Recognition of a Lactobacillus johnsonii HTH protein by a minibinder

The target was a helix-turn-helix (HTH) domain-containing protein from Lactobacillus johnsonii, and the sequence used may represent only one domain of it. The binder was a helical protein of 63 residues.

Target sequence: MADKQNNIFFQFNEQEMLNLQDPNKYNLNFRQAILYKILAVTYEASRDRQGTYISNQRIAKLLTVTTRTVSDDIKQLSDLGLISITNNTKQHKRYIKVHTLKDLKKYSIDSMVKGIIEILKKHVKDSYSDDYISFAENDRLKQQIKMAIEQDGTSNKLASYIHKNHDDFLDEDSICCWFDEHYPLAEDDDLPF

Starting binder sequence: MDPLERLFARMNREELEEFAARLIQALMQLYEDHQRGDPGSEEYREALEEGLNALEQVLRSIA

Predicted starting complex, target first:
């Protein structure tokens, strides 16, 4: 333990500040990126697998803002998949887990893929369709959603398009055809597509 | 041992938190000054990296 150079669970440097603030990735302002740093260092230093339970009041003092601003910023970090929040109702404590720098991009993309899948599931149900989409068995669709998110740097463009273009996403066949047309996967020479 | 680690080890929690708060305000000021100047400045990037490293150290001392 004493000589591990990469024991720092989270490293925060200039490049990662740029990634957090990038409008095509997380679109955080500078204060929100610093809040992420506070949570990440506090979480790593605690060594508690439940997470950190640092209060909004202490964070507000560090950032020189109101506790309401802190609460709004924490919600945004959670919505972006940068942190996970677990509430212990018996202890009245909030625990925050922060995702590591090594897995940050992967976790955020995986969360966005899951979000798009949930939108599509609700959309098919709302369109009065008999079709059922089995997301556990459609790895091709998941990869196409991931490609769209990676190209856009966010899931928001794809989500907005799905909401506005209801007729393209009425059932599994329509969804798969649309994604095959707009986000073709890298070819395998043994396959037609 | 890093000199900052030695300094922080002598400080109580209130002193560490005030230091961290002032460091964060300095970082915000550095960022705002950069937005008015050359956005790719190597001086800014070095100052930001040094400030972020100091912030990590003081936060570890608080935790």
């Amino acid at each position: 333990m004493a000589d591990k150079q990469n024991n720092i669970f989270f490293q925060f440097n200039e490049q990662e500040m740029l990634n957090l603030q990038d409008p095509n990735k997380y679109n955080l302002n500078f204060r929100q990126a610093i809040l992420y740093k506070i949570l990440a260092v506090t979480y790593e230093a605690s060594r508690d697998r439940q997470g950190t339970y640092i209060s909004n009041q202490r964070i507000a003092k560090l950032l020189t803002v109101t506790t309401r601003t802190v609460s709004d910023d924490i919600k945004q970090l959670s919505d972006l998949g940068l942190i996970s929040i677990t509430n212990n109702t018996k202890q009245h404590k909030r625990y925050i887990k922060v995702h590591t720098l090594k897995d940050l991009k992967k976790y955020s993309i995986d969360s966005m893929v899951k979000g798009i899948i949930e939108i599509l599931k609700k959309h098919v149900k709302d369109s009065y369709s008999d079709d059922y989409i089995s997301f556990a068995e459609n790895d091709r669709l998941k990869q196409q959603i991931k490609m769209a998110i990676e190209q856009d740097g966010t899931s928001n463009k794809l989500a907005s398009y799905i909401h506005k273009n209801h007729d393209d996403f009425l059932d599994e066949d329509s969804i798969c055809c649309w994604f095959d047309e707009h986000y073709p996967l890298a070819e395998d020479d043994d396959l037609p597509f | 041992m890093d000199p900052l680690e030695r300094l922080f080890a002598r400080m109580n929690r209130e002193e560490l938190e005030e230091f961290a708060a002032r460091l964060i305000q300095a970082l915000m000021q550095l960022y705002e000054d950069h937005q008015r100047g050359d956005p790719g400045s190597e001086e800014y990037r070095e100052a930001l990296e040094e400030g972020l490293n100091a912030l990590e150290q003081v936060l570890r001392s608080i935790a």

The site was mostly helical. Target residues Met17, Phe30, Ile34, Ile38, Val41, Leu62 and Leu63 formed a nonpolar surface, accompanied by polar groups such as Glu14, Gln21, Glu44, Arg58 and Thr64. The binder met it with its second and third helices. Every structure and outcome here reflects a computed view of the interface, and none was measured in a laboratory. All edits were made to the binder, each time on the best design so far.

1. E56L/L59Y changed the third helix, where Glu56 lay against target Val41, near the like charge of Glu44, and Leu59 contacted target Ile38 and Val41. With these edits, the binder was predicted to bind far worse than the starting design, which was retained. No reliable binding arrangement emerged. Tyrosine may have been too bulky for the leucine's place, but its effect could not be separated from that of losing the glutamate.

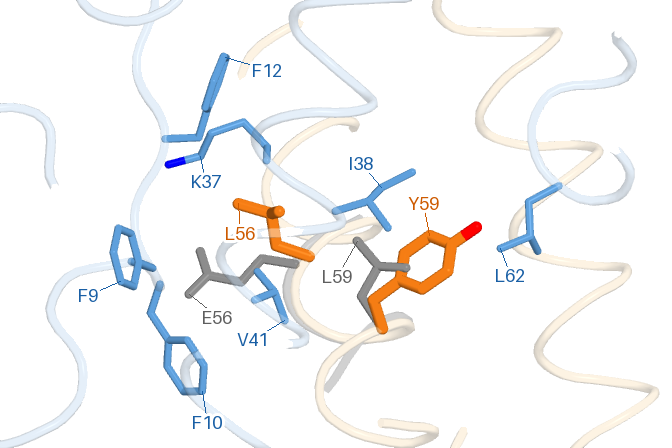
E56L/L59Y near target Phe10, Lys37, Ile38 and Val41, with old side chains gray, new ones orange and target residues blue. These views use one predicted model apiece and draw its polar contacts as dashes; only those that persist from model to model count as bonds in the text.

2. L52V/L55M replaced Leu52, which rested on target Asn13 and Met17, and Leu55, which met target Ile34. Computationally, this candidate bound less well than the starting design and was set aside. Met55 reached target Ile34 and Lys37, but Val52 made no lasting contact. Binder Leu27, Arg45 and Leu48 also lost packing, despite new hydrogen bonds elsewhere to target Asn13. Valine was perhaps too short to fill the space.

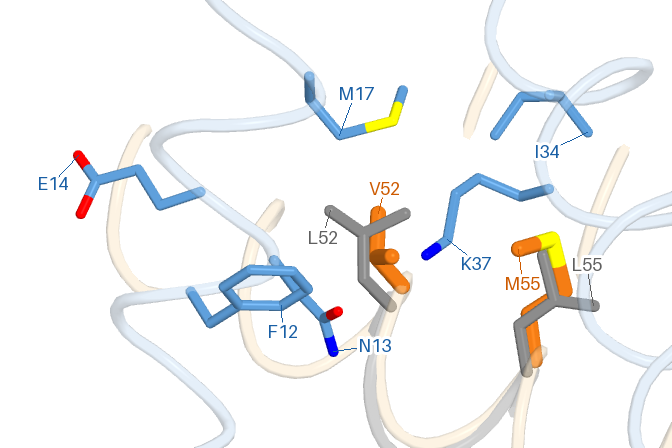
L52V/L55M with target Asn13, Met17, Ile34 and Lys37.

3. Q25E/R60E altered Gln25, hydrogen-bonded to target Thr64, and Arg60, salt-bridged to target Glu44. The prediction marked the pair as probably neutral, and it was not adopted. Glu25 only grazed target Thr64 and Glu60 only grazed target Val41, while binder Asn53 gained a hydrogen bond to target Asn13. Neither original bond appeared indispensable, although the new one may have compensated.

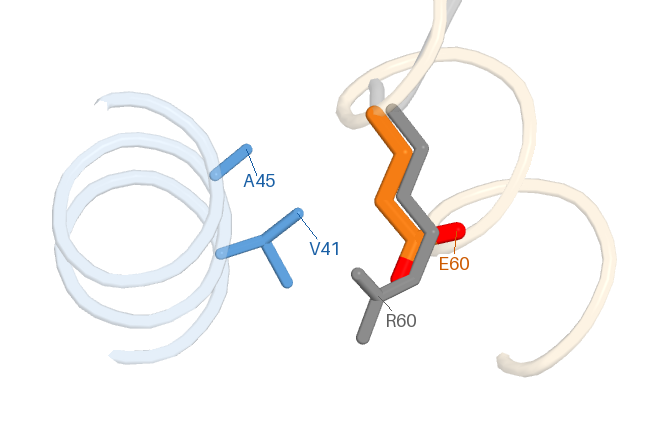
R60E beside target Val41 and Ala45, with the old binder superposed on the new pose.

4. A21I/A47N changed Ala21, which touched target Leu62 from the second helix, and Ala47, which had no persistent partner on the target. As for this pair, the binder ended up with better predicted binding and became the best design so far. Ile21 covered target Lys61 as well as Leu62, while Asn47 stayed out of contact. The larger nonpolar side chain plausibly buried more surface, though it was not tested alone.

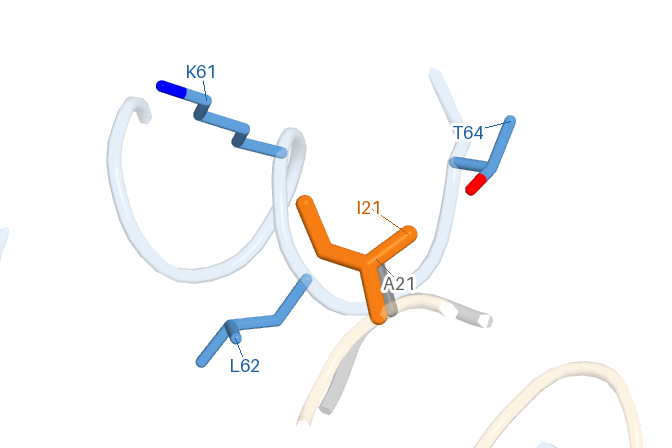
A21I with target Lys61, Leu62 and Thr64.

5. Q25M/E56V replaced Gln25, the hydrogen-bond partner of target Thr64, and Glu56, now lying against target Phe10 and Val41. In the computation, this candidate bound far less well than the best design so far and was discarded. The binder moved, and its Tyr31 lost both its hydrogen bond and its packing with target Gln21. Met25 only brushed target Ile34 and Leu62, and Val56 met target Phe12 and Val41. As in candidate 1, a nonpolar residue at 56 accompanied a large decline, suggesting that this position preferred a polar group.

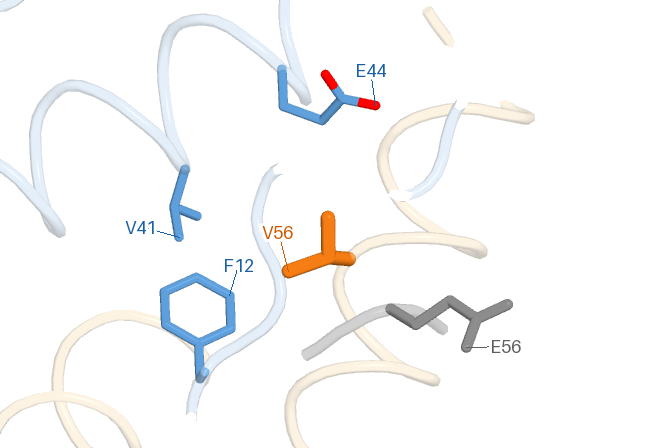
E56V near target Phe12, Val41 and Glu44, with the old binder overlaid on the new pose.

6. Y44F/E49F changed Tyr44, in light contact with target Phe30, and Glu49, hydrogen-bonded to the backbone of target Glu14. The modelled result was probably a worse binder, and the edits were dropped. Phe44 had no stable contact, and Phe49 merely skimmed target Phe12 and Asn13. The binder repositioned, with its Leu52 trading target Asn13 for Phe12. A nonpolar ring may have suited the polar surroundings of position 49 poorly.

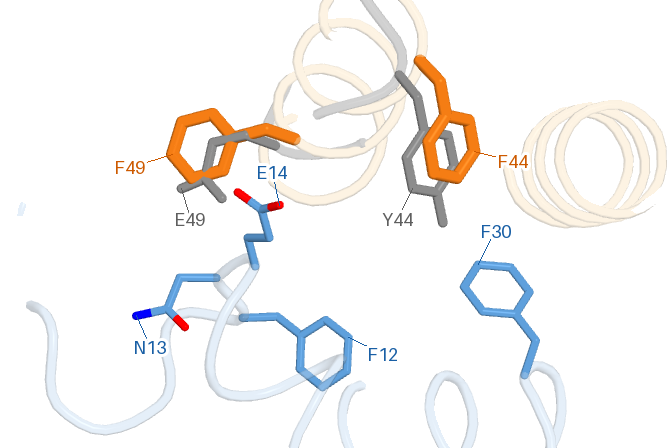
Y44F/E49F with target Phe12, Asn13, Glu14 and Phe30.

7. L48A/A54M shortened Leu48, which leaned on target Phe30, and lengthened Ala54, which did not engage the target. This binder was expected to bind worse than the best design so far and was not kept. Neither new residue held a contact, the binder settled differently, and its Leu55 left target Ile34. The likely cause was the loss of leucine's nonpolar bulk against the Phe30 ring.

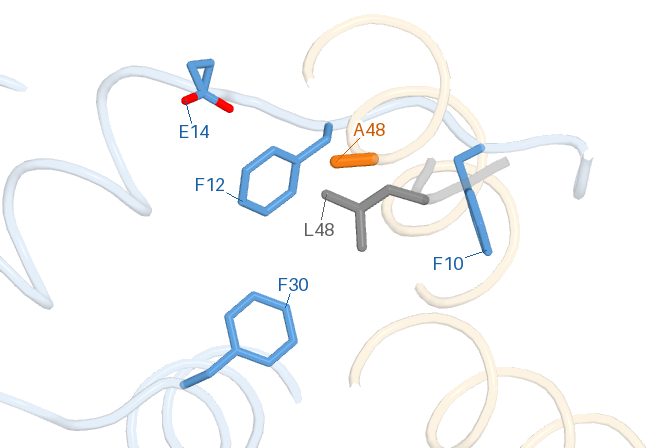
L48A with target Phe10, Phe12, Glu14 and Phe30.

8. E5D/R60T edited Glu5, a first-helix residue that grazed target Ala2, and Arg60, paired with target Glu44. Computationally, the candidate bound much less well than the best design so far and was rejected. Both new residues were out of contact, and the displaced binder lost the packing of its Ile24 with target Leu63 and its Tyr31 with target Gln21. The missing salt bridge was an insufficient explanation, since candidate 3 had tolerated its loss. Threonine, branched close to the backbone, may have fitted the helix poorly.

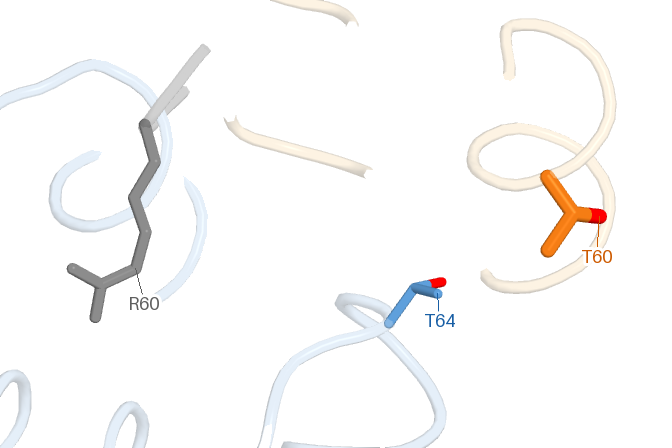
R60T, with target Thr64 drawn and the old binder superposed on the new pose.

9. E5N/A63V changed Glu5 again, together with the terminal Ala63, which lightly touched target Ala45. The prediction indicated a probably neutral change, so the design stood as before. Asn5 did not engage the target, while Val63 nestled against target Thr42 and Ala45. Extra packing at a chain end, which is often mobile, apparently added little.

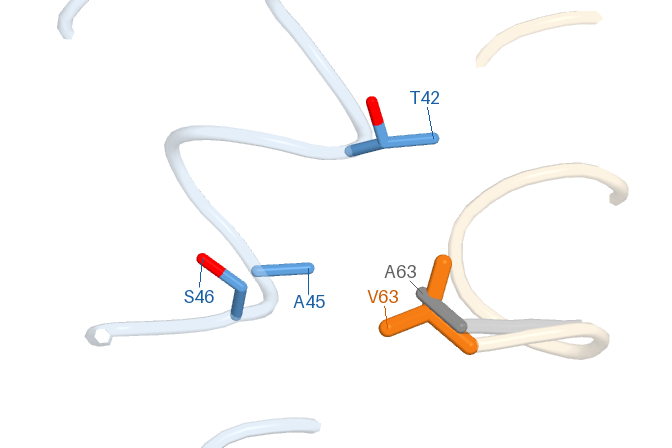
A63V with target Thr42, Ala45 and Ser46.

10. E5A/E56D replaced the peripheral Glu5 and shortened Glu56, which rested on target Phe10 and Val41. As for these edits, the binder was predicted to bind about as well as before, and they were not carried forward. Ala5 made no lasting contact, and Asp56 only skimmed target Lys37 and Val41. Set beside the leucine and valine variants, this suggested that charge or polarity mattered more than close packing at 56.

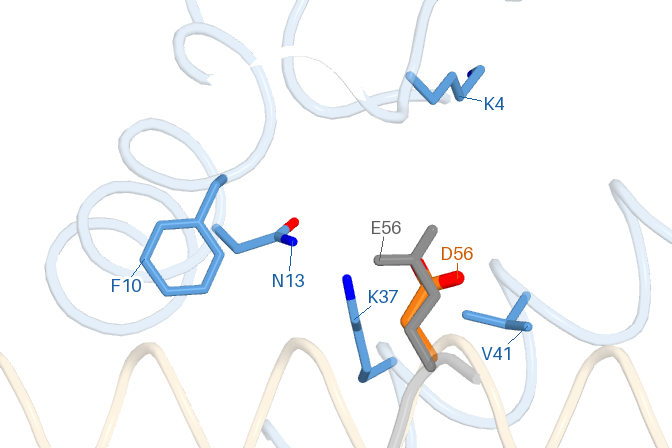
E56D with target Phe10, Asn13, Lys37 and Val41.

11. L48S/E49W replaced Leu48, the neighbor of target Phe30, and Glu49, bonded to the backbone of target Glu14. Computed binding was far poorer than that of the best design so far, and the candidate was abandoned. Ser48 grazed target Glu14, and Trp49 found no consistent partner. The binder shifted, bringing its Leu52 and Leu55 against target Phe12. The pair combined a small residue at 48 with an aromatic one at 49, each seen in an earlier decline, so both may have contributed.

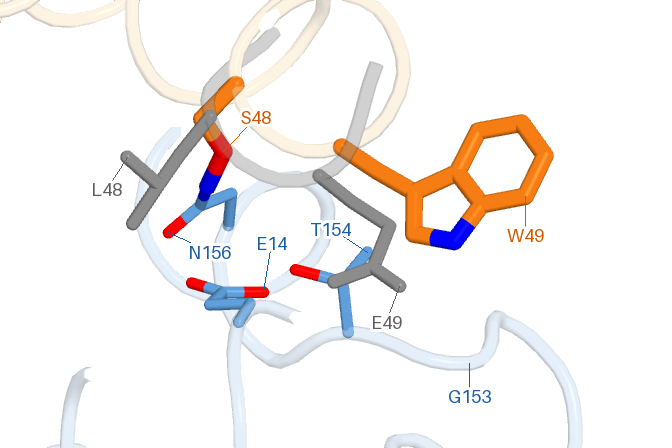
L48S/E49W with target Glu14, Gly153, Thr154 and Asn156, the old binder overlaid on the new pose.

12. Y44W/R60K exchanged Tyr44, at the edge of target Phe30, and Arg60, the partner of target Glu44, for chemically similar residues. The model pointed to a probably weaker binder, which was not retained. Trp44 did not engage the target, and Lys60 lay against target Val41 without forming the salt bridge. Because candidate 3 managed without that bridge and candidate 6 also declined without Tyr44, the tyrosine may have mattered more than its slight contact implied.

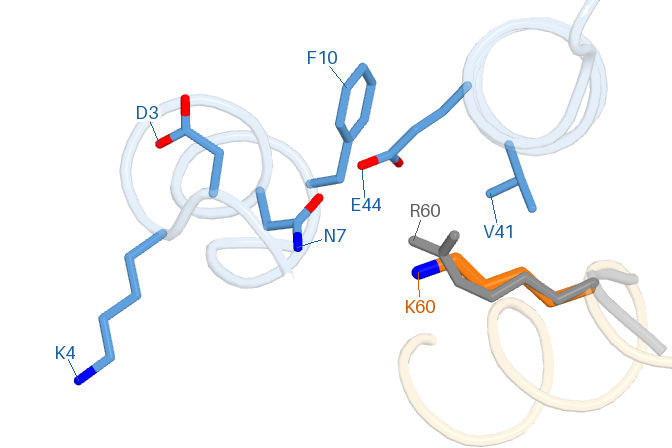
R60K with target Phe10, Val41 and Glu44.

13. I24V/E49N trimmed Ile24, which sat among target Ile34, Leu62 and Leu63, and removed the charge of Glu49, beside target Glu14. With this pair, predicted binding improved, and the candidate became the best design so far. Val24 kept only target Leu63, and Asn49 lightly touched target Asn13 and Glu14. Binder Met28 gained target Ile34, and binder Leu48 gained target Met17. However, binder Glu17 lost a salt bridge to target Lys61, and binder Tyr31 and Leu55 lost packing. Relief of repulsion near target Glu14, or closer seating around the smaller valine, might have helped, but the contacts gave no clear explanation.

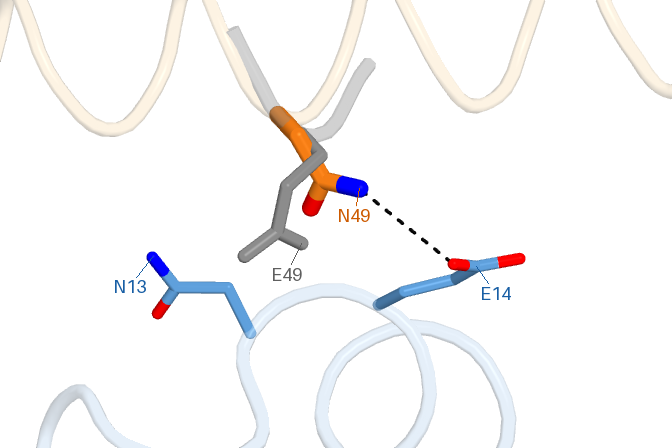
E49N with target Asn13 and Glu14.

14. E5A/E50A removed two glutamates, neither in sustained contact with the target. Computationally, this binder bound comparably to the best design so far, which remained in place. The alanines likewise stayed clear of the target, though binder Leu48 picked up target Glu14. These charges seemed to contribute little to recognition.

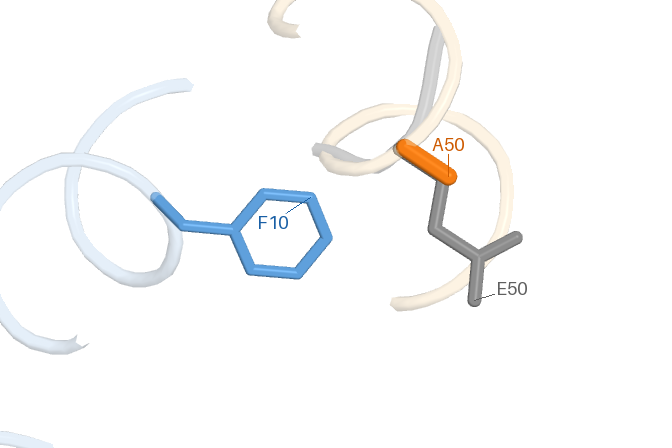
E50A, with target Phe10 drawn and the old binder superposed on the new pose.

15. D2S/M28F changed Asp2, which lay outside the interface, and Met28, which contacted target Phe30, Arg31 and Ile34. The predicted effect was probably neutral, and the edits were not taken up. Ser2 remained uninvolved, while Phe28 kept the methionine's partners and added target Leu63. The site apparently had room for a ring but gained little from it.

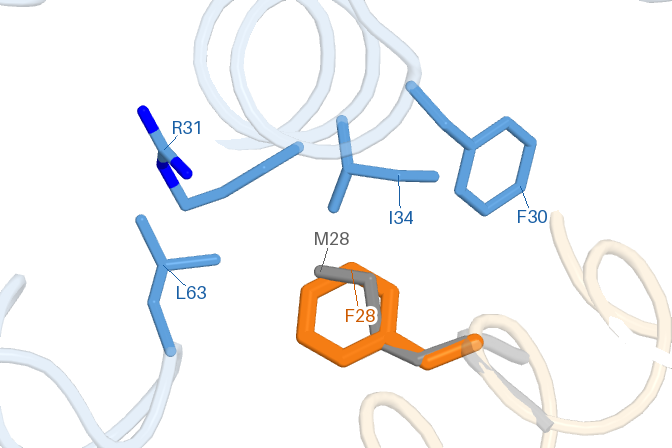
M28F with target Phe30, Arg31, Ile34 and Leu63.

The best design overall was candidate 13, carrying A21I/I24V/A47N/E49N. It was predicted to bind better than the starting design, and its interface was modelled with confidence.

Final binder sequence: MDPLERLFARMNREELEEFAIRLVQALMQLYEDHQRGDPGSEEYRENLNEGLNALEQVLRSIA

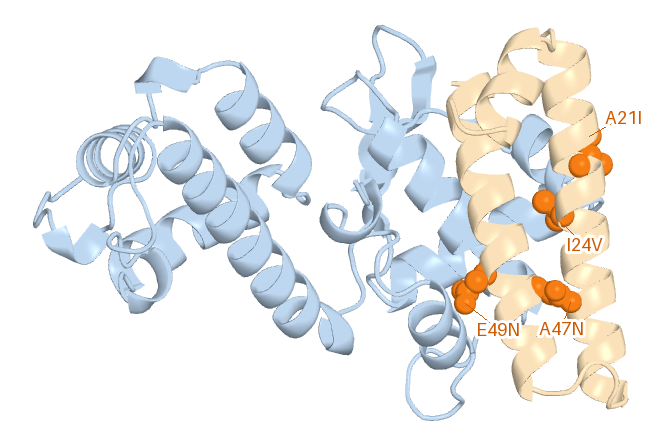
The final complex, with the target pale blue, the binder pale orange and side chains that differ from the start shown as orange spheres.

The predictions favored a continuous nonpolar face, although paired edits left individual contributions uncertain. On the binder's second helix, Ile21 and Val24 covered target Lys61, Leu62 and Leu63, while Leu27 and Met28, or phenylalanine at 28, met target Phe30. On the third, leucines at 48, 52 and 59 spanned target Met17, Phe30, Ile38 and Val41. Around this face, binder Glu17, Gln25, Tyr31, Arg45 and Arg60 paired with target Arg58, Thr64, Gln21, Glu14 and Glu44, respectively, though the bonds from 25 and 60 seemed dispensable.

The predictions also favored a small, neutral polar residue at binder position 49, an acidic one at 56 and tyrosine at 44. They argued against shortening Leu48 or Leu52, placing aromatic rings at 49 or 59, making 25 or 56 nonpolar, and putting threonine or lysine at 60. Added packing at the chain end brought no predicted gain.